# Nanobody edits against CadI

The target is the bacterial cadmium-induced protein CadI.

Target sequence: MSRAQLALNVDDLDTAIAFYSKLFDTAPAKVKPGYANFAIADPPLKLVLIENPGNGGTLNHLGIEVDSSDQVHAEIARLTDEGMFTEEEIGTTCCFATQDKVWVTGPAGEKWEVYTVLADSETFGAGSPALDSSGSGGACCTS

Starting nanobody (numbered sequentially, not by an antibody scheme): DVQLQASGGGSVQAGGSLRLSCVASQNIFENNLIGWYRQVPGSQRERVALIWRDTTYLAGSVEGRFTISRDNAKNSIYLQMNNLKPEDSAVYYCRAIILRSYWGQGTQVTVSS

Folding the sequences together gives this model.
């Protein structure tokens, strides 16, 4: 079962968490340095909040979360057959999580990812913020 | 007007424990996002723990060692800090976010090696 993802830039993460917790009457599914998400069941929505001071209220990216790597690979094949340029990230550590995903860019620069989360701790043990695989902390989920 | 009073700081040897308390002047903790933050001079304030209703979140650096809890009858939240390390030394603040943020004045924690 898939669900849409909406990733927003916010100026102050904890203020945004407070607001969206009340708006959706649910706690965040994950909270990390500079990152939080909500797994909303009705409507099906993955709301992602990315702390980016000065850019609050702007779109970071969009996505479709799918259930498996097979679904990600099927979408890569389909999108490629449509003539779209895809940017694949297979086995790439993004936010220190194991994910398979493909990126496509919309006509106005909108970034879309079709992705699946392979490990329960797709985060850095839910609190290992500084140790990244590339020497750059926390940026990979945002582009 | 909401006032937050943090307490329970002090000095402790590494491996020791402290319990911080934050008392609110009004019954605000049950239905709002509440947290503990810490700051070392010259650094930005960092989140240590959050609580939303019955759900809690801990920073990775303190997970397994710290626990946040709430006592609605006393208008209080707590931070239980176990197995303290020198890097936990900081001024600890409680925070309540009710449409706007309210910050407590802070309580110092010092951990000796």
């Amino acid at each position: 079962m898939s669900r849409a993802q909406l990733a927003l830039n916010v100026d102050d993460l904890d203020t945004a968490i407070a607001f969206y917790s009340k708006l959706f009457d649910t706690a965040p599914a994950k909270v990390k340095p500079g990152y939080a998400n909500f797994a909303i069941a009705d409507p099906p929505l993955k709301l992602v909040l990315i702390e980016n001071p000065g850019n609050g209220g702007t779109l970071n990216h969009l996505g479709i979360e799918v259930d498996s790597s097979d679904q990600v690979h099927a979408e890569i094949a389909r999108l490629t057959d449509e003539g779209m340029f895809t940017e694949e990230e297979i086995g790439t550590t993004c936010c220190f999580a194991t994910q398979d995903k493909v990126w496509v860019t919309g006509p106005a620069g909108e970034k879309w990812e079709v992705y699946t989360v392979l490990a329960d701790s797709e985060t850095f043990g839910a609190g290992s913020p500084a140790l990244d695989s590339s020497g750059s902390g926390g940026a990979c989920c945002t582009s | 007007d909401v006032q937050l009073q943090a307490s329970g700081g002090g000095s402790v040897q590494a491996g020791g424990s402290l319990r911080l308390s934050c008392v609110a002047s009004q019954n605000i903790f049950e239905n709002n996002l509440i947290g503990w933050y810490r700051q070392v001079p010259g650094s930005q304030r960092e989140r240590v723990a959050l609580i939303w209703r019955d759900t809690t979140y801990l920073a990775g650096s303190v997970e397994g060692r710290f626990t946040i809890s709430r006592d609605n009858a006393k208008n209080s939240i707590y931070l239980q800090m176990n197995n303290l390390k020198p890097e936990d030394s900081a001024v600890y603040y409680c925070r309540a976010i009710i449409l706007r943020s309210y910050w407590g004045q802070g309580t110092q924690v010092t951990v000796s090696s």

All structures and outcomes here are computed predictions, and none has been tested by experiment.

## Positions in CDR3 and CDR2

Does p.Arg95Glu improve predicted binding over the starting nanobody?

Result: No, it is a predicted regression. The edit turns a positive side chain in CDR3 negative. Neither version has a reliable placement on CadI, so contacts cannot explain the drop, and the starting nanobody remains the working design.

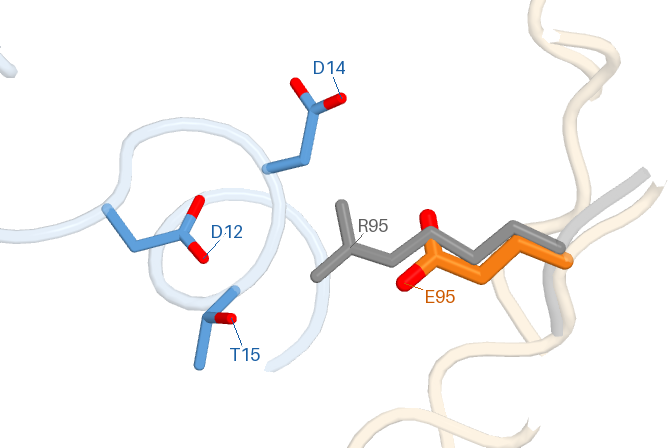
The binder's p.Arg95Glu edit with target Asp12, Asp14 and Thr15; close-ups show the old side chain gray, the new one orange and target residues blue. The close-ups each come from a single predicted structure, whose polar contacts are dashed; the description keeps to bonds found in a majority of the models.

What is p.Leu50Asn/p.Ala59Val expected to do to binding?

Result: It impairs predicted binding, and both edits are dropped. In CDR2, a hydrophobic leucine becomes polar and a small alanine becomes branched. The complex is uncertain before and after, and the two effects cannot be separated.

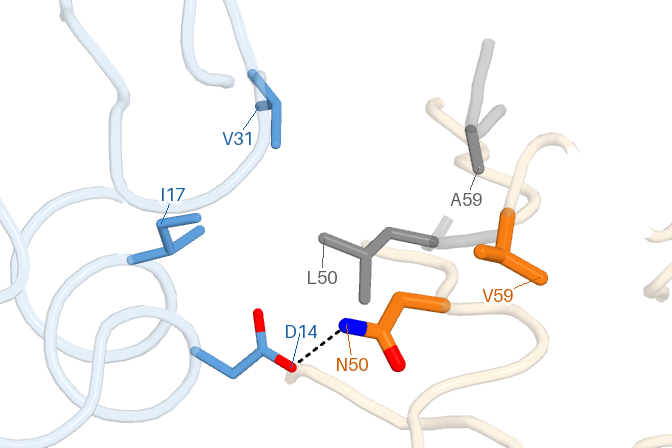
The p.Leu50Asn/p.Ala59Val edits with target Asp14, Ile17 and Val31.

Does p.Tyr57Phe reduce the binder's predicted affinity?

Result: No, it leaves it about the same and is not kept. This CDR2 edit removes a hydroxyl but retains the ring. The mutant does settle into a defined position, with Phe57 against the target's Pro28 and Val31, a natural nonpolar pairing that brings no clear gain.

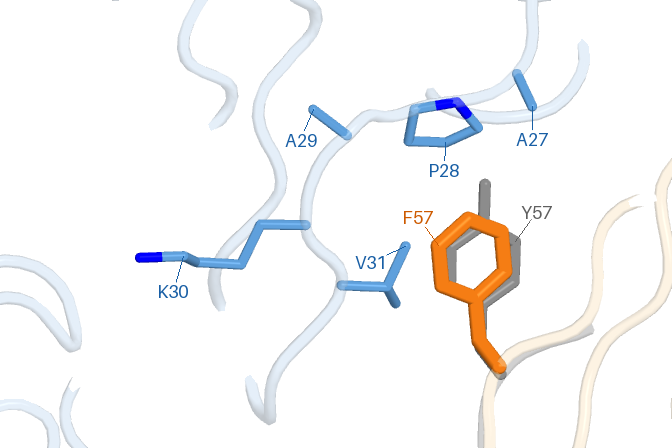
The p.Tyr57Phe edit beside target residues Ala27 through Val31.

Is the p.Arg53Glu mutant predicted to bind more strongly?

Result: No, it appears to bind more weakly and is set aside. This is another charge reversal, now in CDR2. The target may disfavor an acid here, but neither version docks convincingly enough to show why.

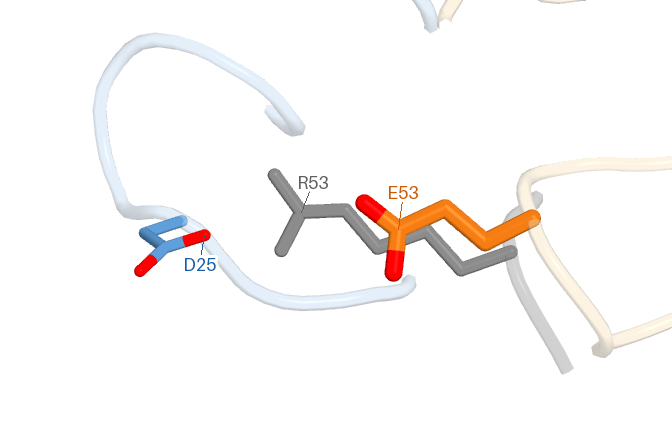
The p.Arg53Glu edit with target Asp25.

Would p.Leu50Ser bind less well than the working design?

Result: Yes, less well by prediction, so Leu50 stays. Serine is small and polar, and this time the CDR2 position changes alone. Losing hydrophobic bulk may be the cost, though there are no trustworthy contacts to confirm it.

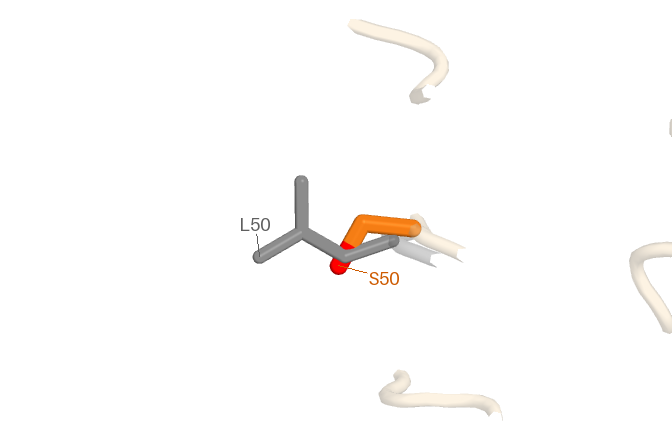
The p.Leu50Ser edit, with the old binder laid onto the new pose and no target residue near enough to draw.

## Across the CDR loops

True or false: p.Ile28Val/p.Ile97Glu is predicted to bind less tightly than the working design.

Result: False; it is predicted to bind more tightly and becomes the working design. Where the placement was uncertain, Glu97 in CDR3 now hydrogen-bonds to the target's Thr15 and rests against Thr15 and Ala18, both in a helix. Val28, a slightly shorter side chain in CDR1, makes no consistent contact with CadI. Since the edits arrive together, neither can take the credit.

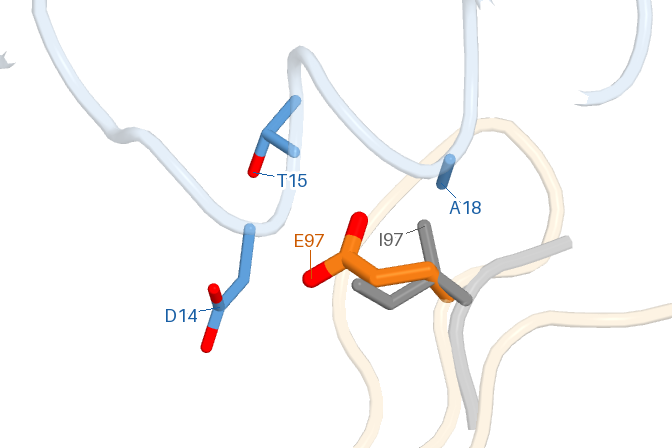
The p.Ile97Glu edit with target Asp14, Thr15 and Ala18.

Does p.Arg53Lys represent an improvement in predicted binding?

Result: No, it is a large predicted regression, and Arg53 stays. In the working design, this CDR2 arginine forms a salt bridge with Asp25 in a target loop. With lysine, the binder has no dependable placement. Because lysine is also positive, arginine's reach and its broad, hydrogen-bonding guanidinium group probably matter. Loss of that pairing would also fit the earlier glutamate result.

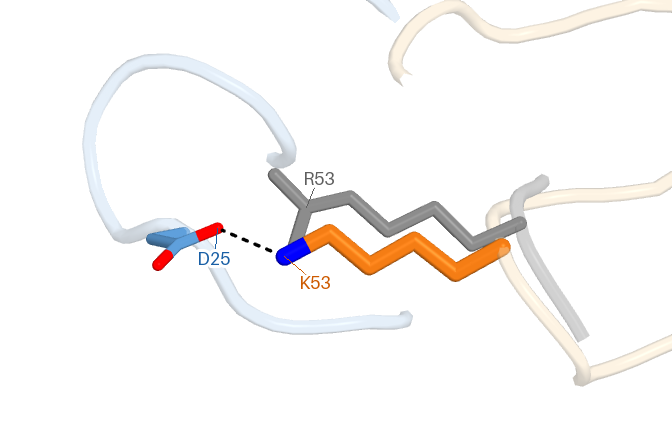
The p.Arg53Lys edit with target Asp25.

What does p.Leu99Asp do to modelled binding?

Result: It greatly enhances modelled binding, and Asp99 joins Val28 and Glu97 in the working design. Neither leucine nor aspartate keeps a stable contact with CadI from this CDR3 position, so contacts do not explain the gain. An indirect effect on the loop's shape is one possibility.

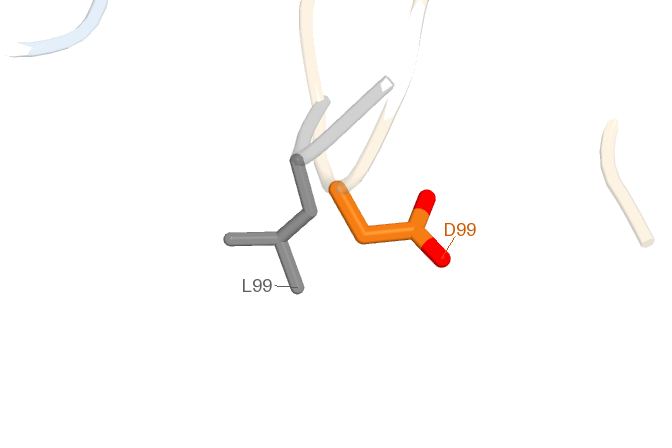
The p.Leu99Asp edit, with no target residue close enough to show.

## Around the target's Asp14 helix and Pro28 loop

Does p.Leu33Arg lower the expected affinity for CadI?

Result: Yes, it reduces predicted affinity sharply and is discarded. Leu33 in CDR1 lies against the target helix at Asp14, Ile17 and Ala18, whereas the mutant cannot be placed with confidence. An acid nearby might seem to invite arginine, but Ile17 and Ala18 are nonpolar, and a long, charged side chain probably fits poorly against them.

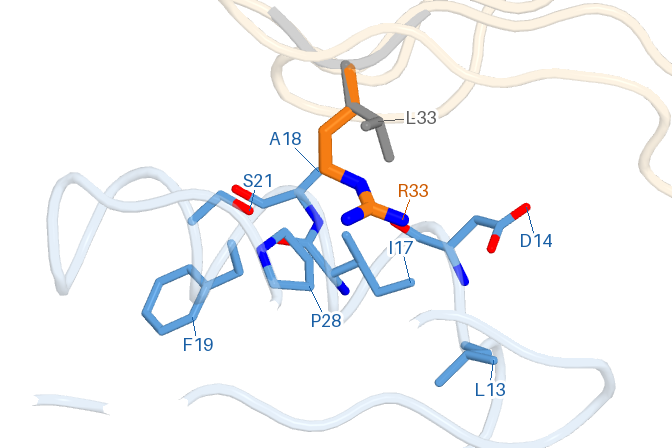
The p.Leu33Arg mutant laid onto the earlier pose, with target residues including Asp14, Ile17 and Ala18.

Is p.Leu50Trp/p.Tyr57Gly predicted to bind the target more strongly?

Result: No, it appears to bind far more weakly, and neither edit is kept. Beforehand, the binder's Leu50 presses against target Asp14, while its Tyr57 covers target Pro28 and Val31 and hydrogen-bonds to the Pro28 backbone. The mutant loses this defined arrangement. Tryptophan may crowd the helix, and glycine removes the ring altogether; either or both could be responsible.

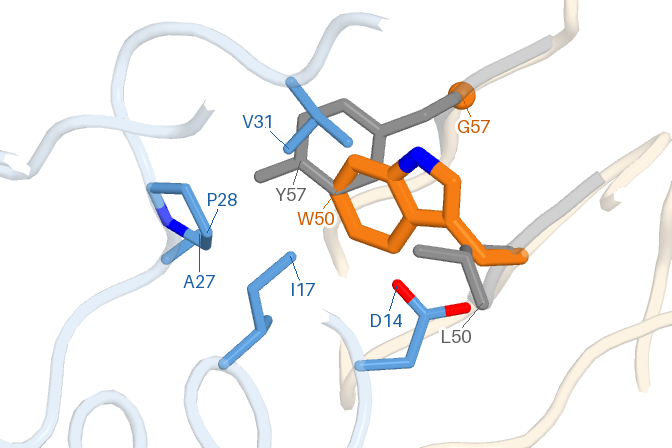
The p.Leu50Trp/p.Tyr57Gly mutant laid onto the earlier pose, with target Asp14, Ile17, Ala27, Pro28 and Val31.

Would p.Leu50Val/p.Arg95Thr bind less well than the working design?

Result: Yes, much less well by prediction, so the working design stands. Its Arg95 forms salt bridges with target Asp12 and Asp14 and a hydrogen bond to Thr15, while its Leu50 contacts Asp14. The mutant's position on CadI is uncertain. Threonine is too short and uncharged to replace that network, and valine reaches less far than leucine, but their shares of the loss are unknown.

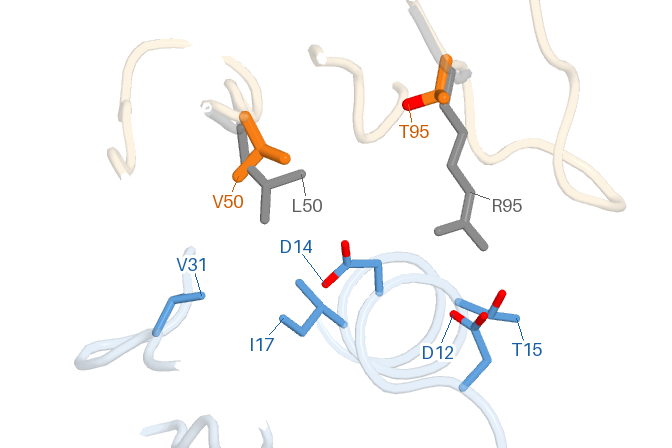
The p.Leu50Val/p.Arg95Thr mutant laid onto the earlier pose, with target Asp12, Asp14, Thr15, Ile17 and Val31.

## CDR3 and the edge of CDR2

True or false: p.Glu97Ile is expected to bind less tightly than the working design.

Result: False; it is expected to bind more tightly, and the edit is carried forward. Restoring the original isoleucine gives up the hydrogen bond to target Thr15, retains packing against Thr15 and Ala18, and adds packing against Asp14. Nonpolar contact, without a negative charge beside Asp14, seems to be worth more than that bond. The earlier paired gain may therefore have come from Val28, although that edit is never tested alone.

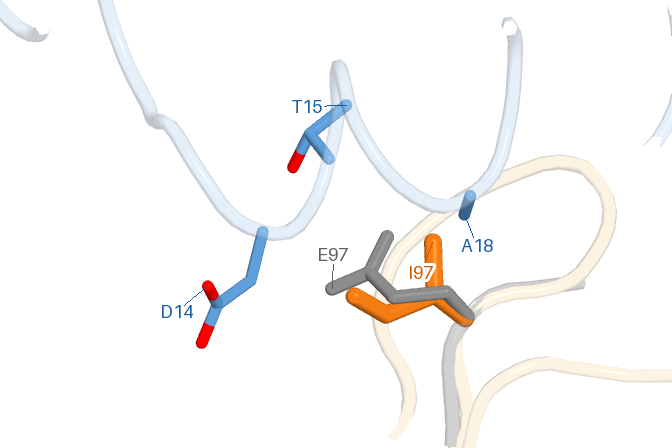
The p.Glu97Ile edit with target Asp14, Thr15 and Ala18.

Does p.Ile98Val improve modelled binding?

Result: No; modelled binding is about the same, and Ile98 stays. Both side chains only graze the target's Lys22 from CDR3, so trimming one carbon probably costs little.

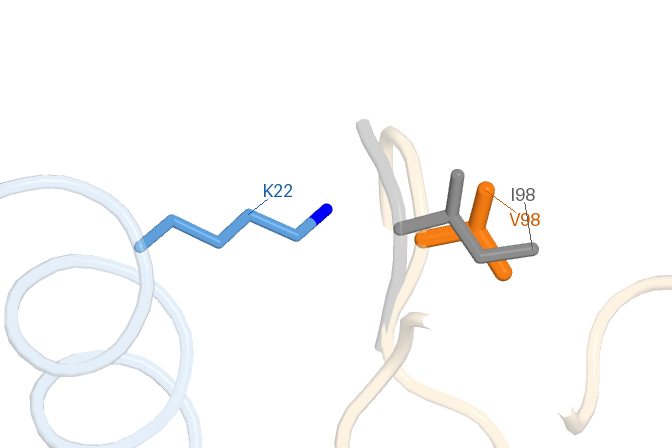
The p.Ile98Val edit with target Lys22.

What is p.Thr55Ser predicted to do to binding?

Result: It leaves predicted binding essentially unchanged and is not adopted. Thr55 in CDR2 sits against the target's Ala27, which the smaller serine only brushes. The binder's Leu33 also loses its contact with target Asp14. Neither small packing loss seems to matter much.

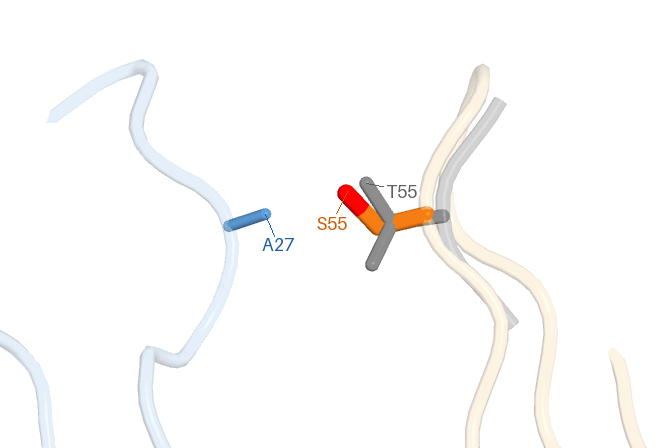
The p.Thr55Ser edit with target Ala27.

Does p.Arg95Tyr reduce the binder's predicted affinity?

Result: Yes, it reduces it greatly, and Arg95 stays. In the current working design, this arginine makes a salt bridge with target Asp12 and a hydrogen bond to Thr15. With tyrosine, no reliable complex emerges. Tyrosine offers bulk and a hydroxyl but no charge. Together with the glutamate and threonine mutants, this suggests that the acidic patch needs a long, positive partner.

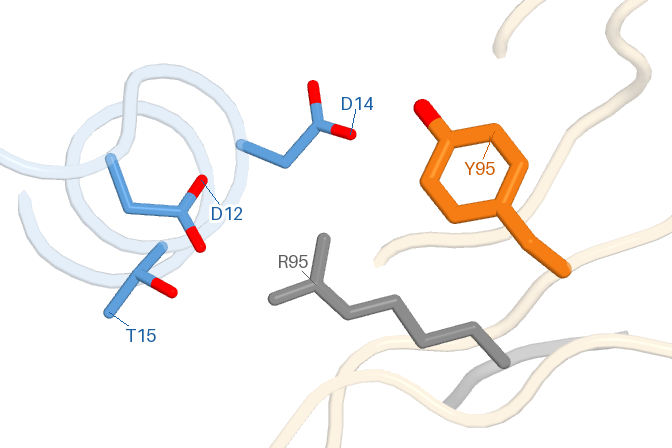
The p.Arg95Tyr edit with target Asp12, Asp14 and Thr15.

## The whole interface

The best design carries p.Ile28Val/p.Leu99Asp, with position 97 back to isoleucine. It is predicted to bind far better than the start, with moderate confidence in its interface.

Final sequence: DVQLQASGGGSVQAGGSLRLSCVASQNVFENNLIGWYRQVPGSQRERVALIWRDTTYLAGSVEGRFTISRDNAKNSIYLQMNNLKPEDSAVYYCRAIIDRSYWGQGTQVTVSS

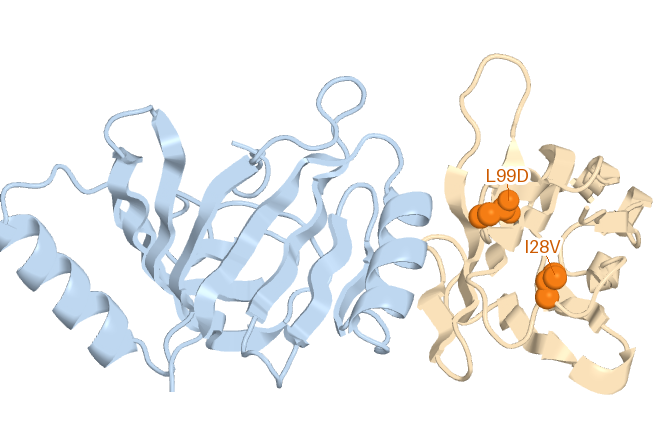
The final complex, with the target pale blue, the binder pale orange and side chains that differ from the start as orange spheres.

What does CadI want from a binder?

The predictions favor arginines facing its acids: binder Arg95 at target Asp12 and Thr15, and binder Arg53 at target Asp25. Against the target helix, they favor medium-sized hydrophobic side chains, with binder Leu33 and Ile97 covering the patch around Asp14 and Ala18, and binder Leu50 beside Asp14. An aromatic ring at binder position 57 suits target Pro28 and Val31; its hydroxyl seems dispensable, though that is tested only in the starting design.

Other modelled contacts go untested. The binder's framework Tyr37 and Arg47 engage target Asp14 by a hydrogen bond and a salt bridge, respectively. Its Asn32 hydrogen-bonds to target Lys22, and its Trp52 lies against target Ser21, Lys22 and Ala27.

Binder positions 55 and 98 tolerate slight trimming. Asp99 is favored despite making no lasting contact, and Val28 is worth retaining on weaker evidence. The predictions argue against replacing Arg53, even with lysine, removing the positive charge at 95, or putting arginine at 33 or glutamate at 97. Every mutant that replaces Leu50 also fares worse, although only serine is tried alone.